# Changing a minibinder against a 4VR domain-containing protein

The target is a 4-vinyl reductase (4VR) domain-containing protein from *Candidatus* Nealsonbacteria.

Target sequence: MLTKKEADKLIGLSGESRGMNIKIDLDYIFEKYGEKGIKKIEERIIQLGYPLKYKEIEPMGFYPVGLEAIVLVSIKDVFDLNEKQVEEMGVSVVKFSLFMKIFMKYLGSLALIANEIPKIWKEHYTIGKLIMPDFSDEKKYAIIREEGFKIHPVYCDIHKGYFSKVAQMVVKAPAICQETKCMFKGDPYHEFLLTW

Starting binder: KFTEKQLKKLSKLIKDLKKADMKFIAKVNKKKKEDDDDDDDDEDAYEDYEEAEEELEEIFSKLFKKFIKENPKDFNENFLDKR

The predicted pose of the binder on its target:
Amino acid sequence: MLTKKEADKLIGLSGESRGMNIKIDLDYIFEKYGEKGIKKIEERIIQLGYPLKYKEIEPMGFYPVGLEAIVLVSIKDVFDLNEKQVEEMGVSVVKFSLFMKIFMKYLGSLALIANEIPKIWKEHYTIGKLIMPDFSDEKKYAIIREEGFKIHPVYCDIHKGYFSKVAQMVVKAPAICQETKCMFKGDPYHEFLLTW
Amino acid sequence: KFTEKQLKKLSKLIKDLKKADMKFIAKVNKKKKEDDDDDDDDEDAYEDYEEAEEELEEIFSKLFKKFIKENPKDFNENFLDKR
């Protein structure tokens, strides 16, 4: 369970997350657990000292990235989710990112994604950097690197699910995402290997 | 595969698509707040999700058509047909 002291440390981290990021996480909770689930999360983050109301989120606004982390860890704590279940949440939230769904439907290619994801990342976070330094359609792999983004390990699991789902939409086959480097394990950045 | 020239043109299209997405989201959010003064159980947040997706896809379709018309040498009429 996240402590008040740990929540305070998260809020103190530099950087912002666009409100739509928090909104799609709670869209998932509403779909899966209903209004009752939303109320449990809202009550939990009030107890931690950082109240946020689902209905009041401005999707185009910026929030401390630590607030998104508190929401994600509170979801994990309140619903007793393990790492695999957090990864499954990451898969599921893609459908609430309408831009990504439509983009992948019409413009999904590894080359185009590699060219565009650093720019798309900057629309969602004011810190960190996301790149695709290597990929091969023929050898059926891609590498995604996440630099300068050391917030909380919960993001590693969310991103594994999210990246696997996005890859699936592009390559039109089940995709496996593995985190091959992790800043919380001493690596200089996070890195993910996708294969299909 | 895309040439470097094609990638630059697609990058401009994608930037325009993202701007349209953000404008659409802001419009939908503002309209919802204006209508939801009675707080009627919150299920409305998702009732129109399929409708929102269809509307945004229509906006994107118009941008795709304009892009193809403006770049006939680099992209054919069927480039943006569902792949």

All structures and binding outcomes here are computational predictions, and none has been measured.

## 1. I14V

A quick check on I14V: gain, loss, or wash? A predicted gain over the starting binder.

In the binder's first helix, Ile14 rests against target Phe103, Leu112 and Glu116. Valine keeps these partners and adds Phe99, while binder Leu13 reaches target Leu107. The smaller branched side chain may let the helix settle against this largely hydrophobic patch. This design becomes the reference, on which further changes are made and judged.

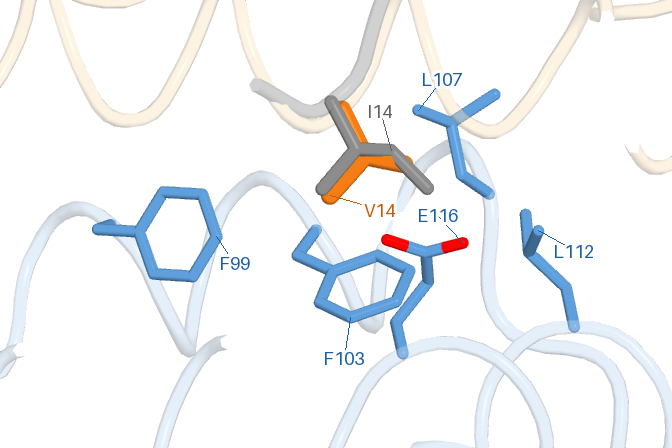
I14V beside target Phe99, Phe103 and Leu112, with the old side chain gray, the new one orange and target residues blue. Here and below, any dashes link polar atoms that lie close in one sampled model; the text counts only contacts that most of the models share.

## 2. K18L+I25Q+R83K

Is binding preserved, improved, or reduced following K18L+I25Q+R83K? Reduced, in the prediction, so the reference stands.

In the first helix, Leu18 gives up lysine's hydrogen bond to target His124, while Gln25 gains bonds to target Lys23 and the Phe96 backbone. At the binder's tail, Lys83 loses arginine's hold on target Tyr106 and the Gly108 and Val170 backbones. The binder also shifts, and no single change can be blamed.

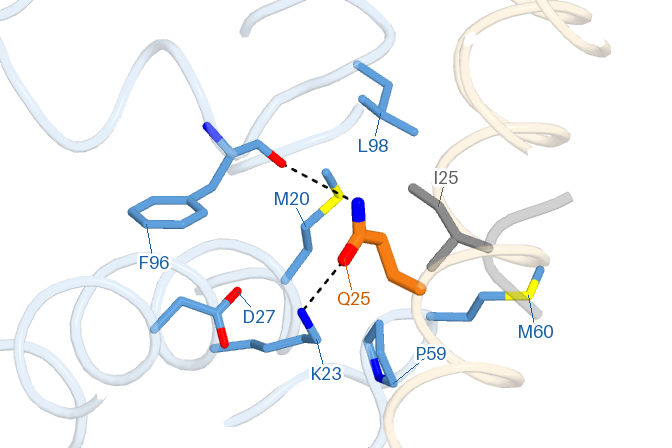
I25Q among target Met20, Lys23, Pro59 and Phe96.

## 3. L7D+D42E+Y49E

Would you expect L7D+D42E+Y49E to destabilise the complex? Yes, severely, by prediction, and the design is dropped.

In the reference, binder Leu7 touches target Leu112, loop residue Asp42 meets target Phe30 and Tyr54, and second-helix Tyr49 lies against target Phe96 and Leu98 while hydrogen-bonding to Asp27. No reliable arrangement emerges afterwards. Placing charges against hydrophobic surfaces is a plausible cause, though the changes are not separated.

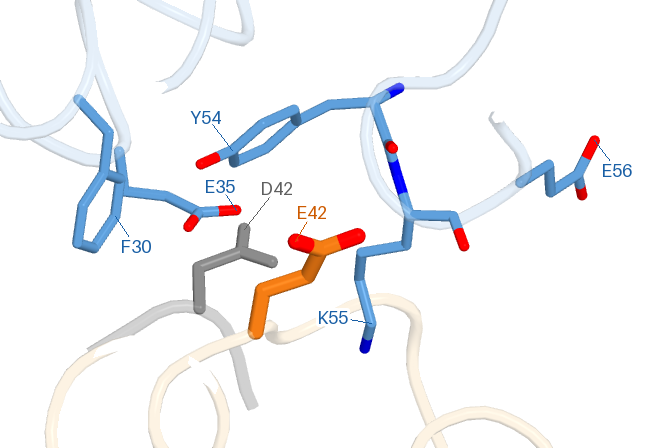
D42E near target Phe30, Glu35 and Tyr54.

## 4. N29F

Gain, loss, or wash for N29F? A computed loss, so asparagine stays.

Late in the first helix, Asn29 touches target Pro59 and hydrogen-bonds to Glu58. Phenylalanine lies against both and adds Ile57, but its ring cannot make that bond. The extra packing apparently fails to compensate.

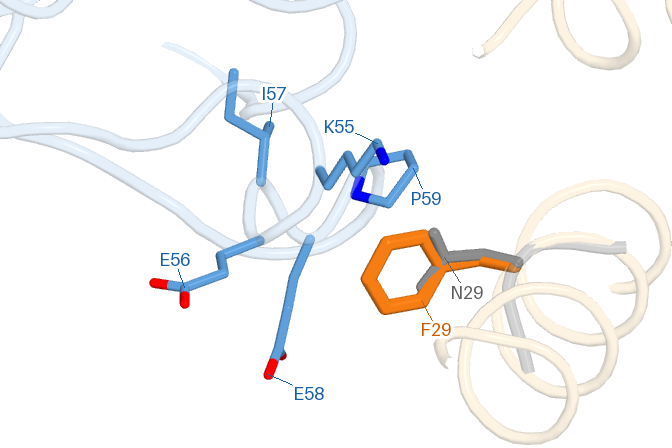
N29F beside target Ile57, Glu58 and Pro59.

## 5. V14M+L17Y+R83L

Does V14M+L17Y+R83L preserve, improve, or reduce binding? Predicted binding falls sharply, and none of these changes is kept.

Binder Met14 trades target Leu112 for Leu107, while nearby Tyr17 retains leucine's partners, target Phe99 and Ile102. Binder Leu83 still touches target Tyr106 but lacks arginine's hydrogen bonds. Crowding along the first helix or the lost tail bonds could each contribute.

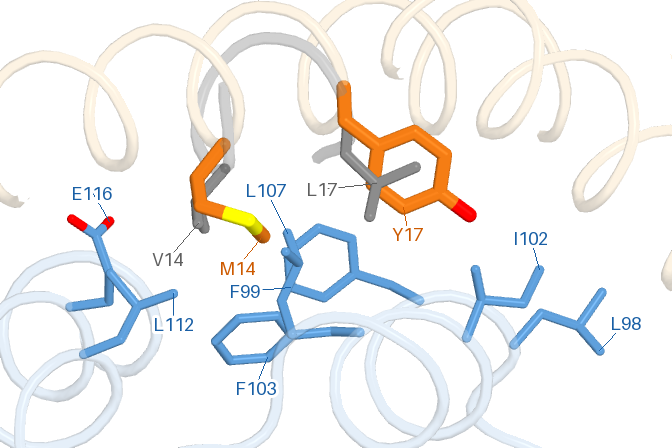
V14M+L17Y against target Phe99, Ile102, Phe103 and Leu107.

## 6. F60L

Should F60L destabilise the complex? The prediction says yes, greatly, and the reference holds.

From the binder's second helix, Phe60 spans target Ile102, Tyr106 and Leu107. Leucine reaches only Ile102. It is still hydrophobic, so the ring's breadth seems to matter.

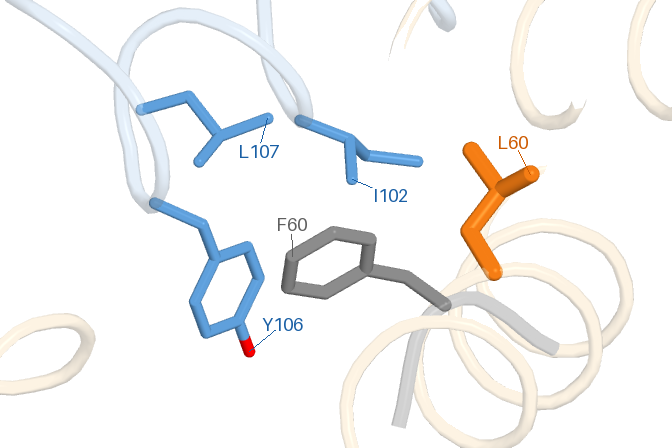
F60L facing target Ile102, Tyr106 and Leu107.

## 7. F60V

What about F60V: gain, loss, or wash? A large predicted loss, also discarded.

Valine likewise touches only target Ile102. Nearby, binder Leu56 loses its packing with target Ile102, and binder Glu57 with target Tyr106, suggesting that the ring also helps seat its neighbours.

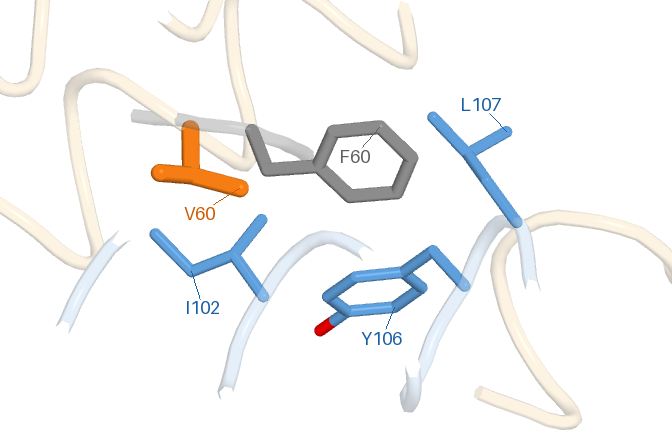
F60V beside target Ile102, Tyr106 and Leu107.

## 8. N29V

Is binding preserved, improved, or reduced after N29V? Modelled binding is reduced, leaving the reference unchanged.

Valine keeps the contact with target Pro59 but forfeits the hydrogen bond to Glu58. Both a large and a small nonpolar replacement have now fallen short, which points to that bond as useful.

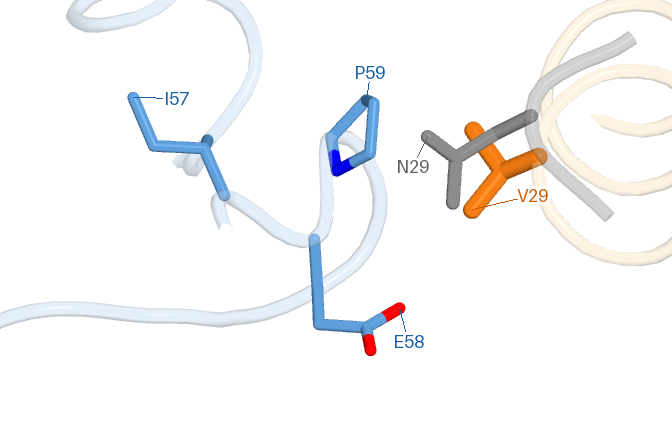
N29V near target Glu58 and Pro59.

## 9. F60D

Would you expect F60D to unsettle the complex? Yes, the predicted penalty is large, and Phe60 stays.

With aspartate replacing the ring that covered target Ile102, Tyr106 and Leu107, the binder cannot be placed with confidence. Burying a short, charged side chain there would probably cost hydration and return little packing.

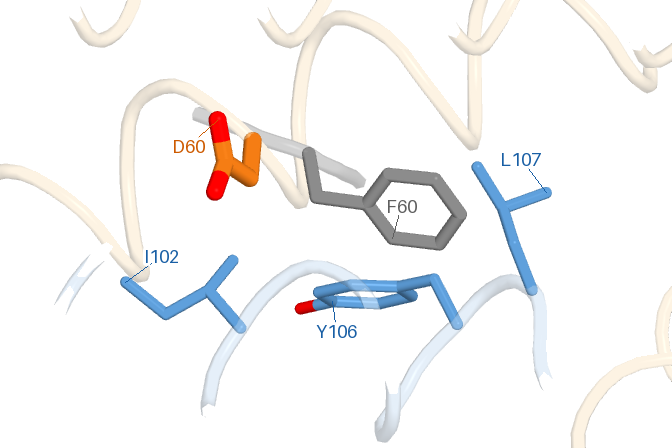
F60D with target Ile102, Tyr106 and Leu107.

## 10. L10P

Is L10P a gain, a loss, or a wash? A heavy computed loss, so it is set aside.

Proline touches target Leu112 as leucine did, although binder Val14 loses that partner. Proline lacks the backbone hydrogen-bond donor a helix relies on, so distortion of the first helix is a reasonable inference.

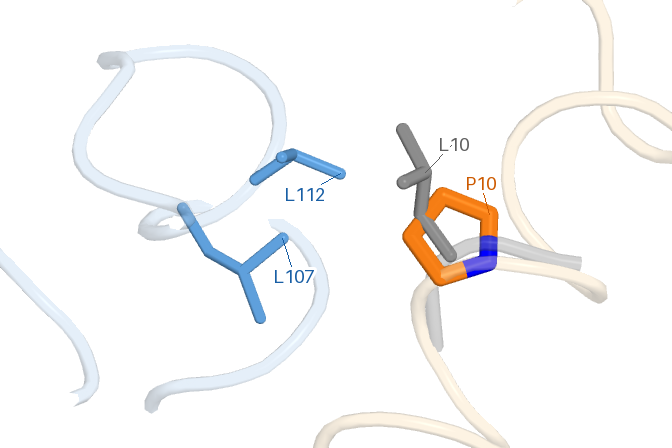
L10P near target Leu107 and Leu112.

## 11. D21M

Following D21M, is binding preserved, improved, or reduced? It is predicted to be much reduced, and aspartate remains.

Both side chains touch target Phe99 from the first helix, so the local contact does not explain the result. Elsewhere, binder Lys18 loses its bond to target His124 and binder Glu43 leaves target Phe30, hinting at an indirect effect.

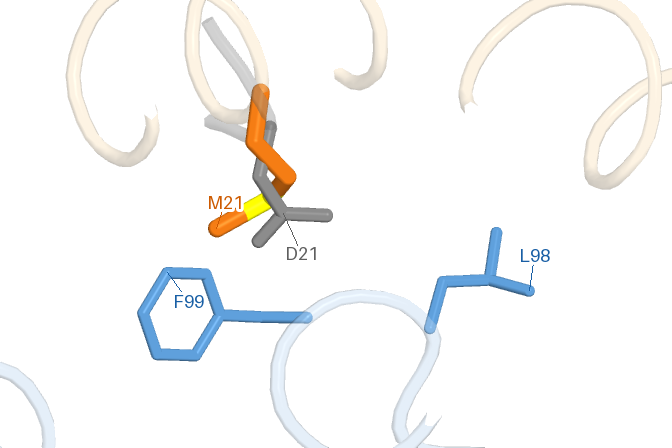
D21M beside target Leu98 and Phe99.

## 12. L56I

Might L56I destabilise the complex? Yes, according to the prediction, so leucine is retained.

Second-helix Leu56 bridges target Leu98 and Ile102, whereas isoleucine meets only Leu98. The two are the same size, so branching closer to the backbone probably spoils the fit.

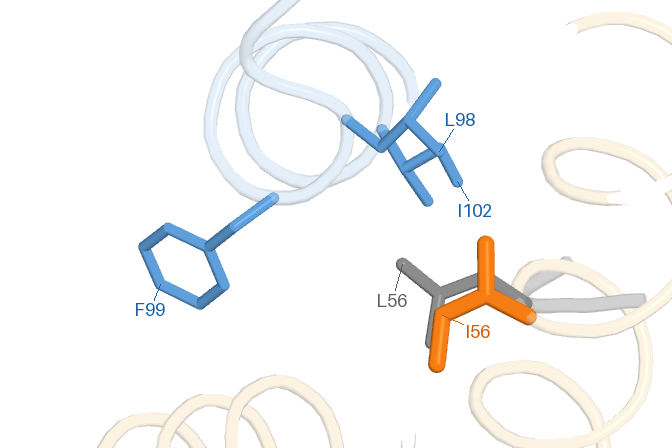
L56I against target Leu98 and Ile102.

## 13. K18L+M22R+D42E

A quick check on K18L+M22R+D42E: gain, loss, or wash? A predicted gain, and this design becomes the reference.

Binder Leu18 loses the bond to target His124 but adds Lys119 to its partners Phe99 and Glu123. Binder Arg22 keeps methionine's contact with target Met60 and forms a salt bridge to Glu123. In the binder's loop, the longer Glu42 retains target Phe30 and Tyr54, reaches Ile38 and pairs with Lys39, despite approaching the target's own Glu42. The new charge pairs may help, but the changes can only be credited together.

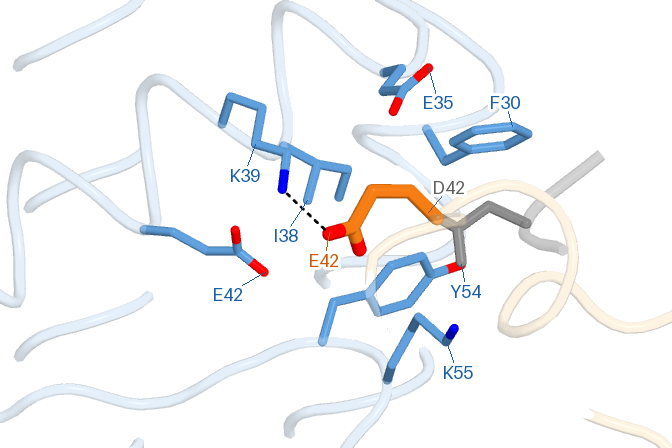
D42E among target Phe30, Ile38, Lys39 and Tyr54.

## 14. L80D

Does L80D leave binding preserved, improved, or reduced? Predicted binding drops far below the new reference, which stands.

In the binder's tail, Leu80 leans on target Tyr106, while aspartate finds no lasting partner. The distant salt bridge from binder Asp36 to target Lys55 also disappears. A nonpolar contact in the tail may thus help hold the wider interface.

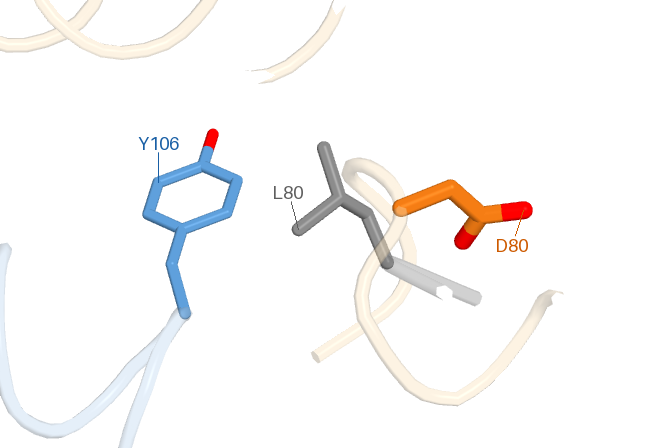
L80D beside target Tyr106.

## 15. I25Q

Would you expect I25Q alone to destabilise the complex? No, predicted stability stays about the same, and the reference is kept.

Glutamine retains isoleucine's contacts with target Met20 and Met60 but loses Pro59. This first-helix position seems to tolerate a polar side chain that can still pack.

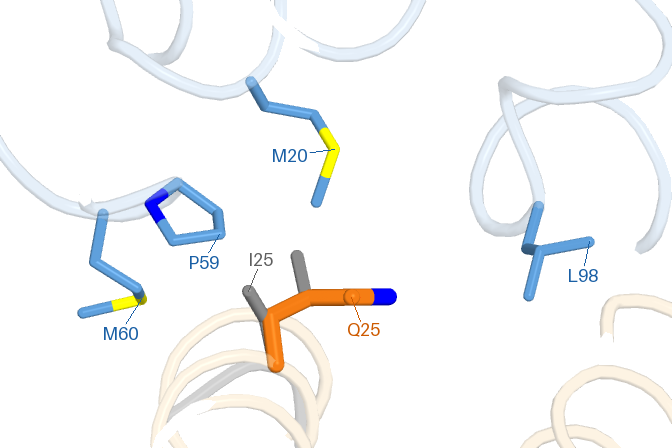
I25Q near target Met20, Pro59 and Met60.

## 16. F2Y

Gain, loss, or wash with F2Y? A computed wash, so it is not carried forward.

Near the binder's amino terminus, Phe2 rests on target Ser109. Tyrosine only grazes Ser109 and Leu112, suggesting that little depends on this contact.

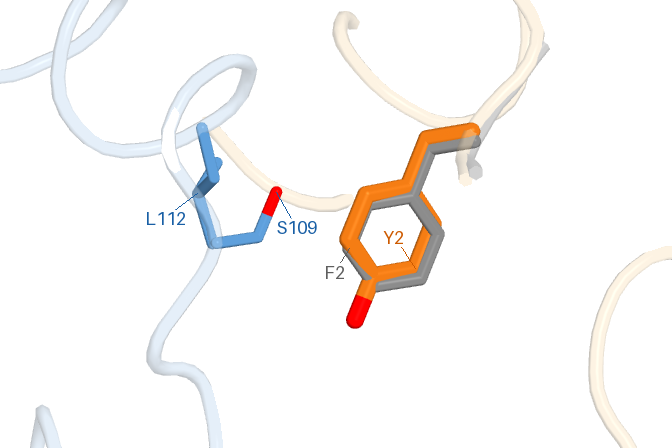
F2Y near target Ser109 and Leu112.

## 17. D21E+K33R+F60H

Is binding preserved, improved, or reduced with D21E+K33R+F60H? Greatly reduced, by prediction, and the design is dropped.

In the reference, binder Asp21 touches target Phe99, binder Lys33 bonds to target Glu58 and the Lys55 backbone, and binder Phe60 covers target Phe99 and Ile102. The altered binder has no trustworthy placement. A more polar ring at position 60 is a suspect, given the earlier replacements, but its effect is not isolated.

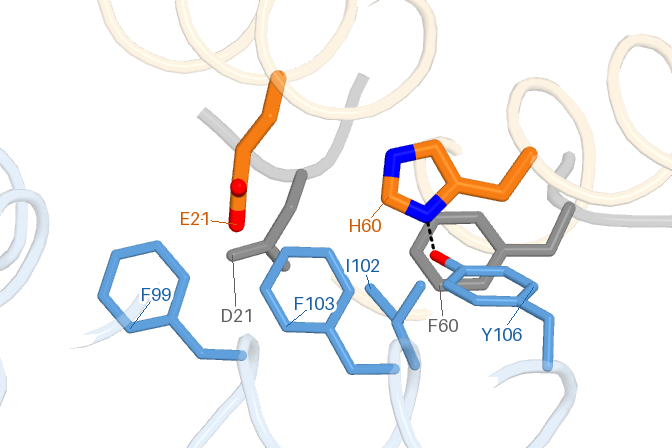
D21E+F60H beside target Phe99, Ile102 and Tyr106.

## What the target wants

The best design is number 13, carrying I14V+K18L+M22R+D42E. Its interface is confidently modelled, and it is predicted to bind far better than the start.

Final binder: KFTEKQLKKLSKLVKDLLKADRKFIAKVNKKKKEDDDDDDDEEDAYEDYEEAEEELEEIFSKLFKKFIKENPKDFNENFLDKR

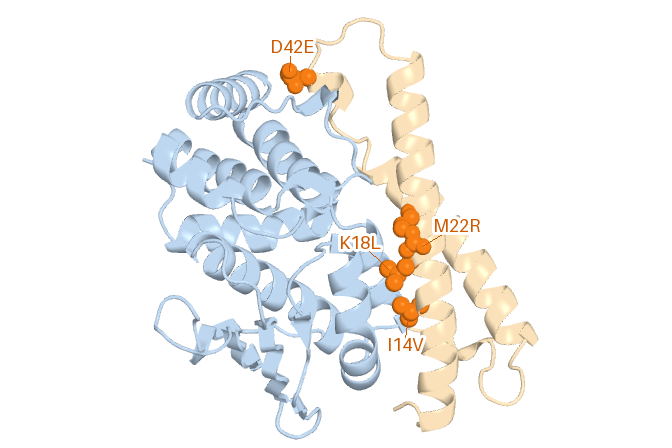
The final complex, with the target pale blue, the binder pale orange and changed side chains as orange spheres.

The predictions favor closely fitted hydrophobic side chains against the target's stretch from Leu98 to Leu112. On the binder, that means phenylalanine at 60, leucine at 56 and 80, and valine over isoleucine at 14.

Around that core, they favor polar partners: binder Asn29 for target Glu58 and, as a set with binder Leu18, Arg22 for target Glu123 and binder Glu42 for target Lys39. Binder positions 2 and 25 tolerate tyrosine and glutamine respectively.

They disfavor smaller or charged side chains at binder position 60, aspartate at 80, isoleucine at 56, nonpolar replacements at 29, methionine at 21 and proline within the helix at 10.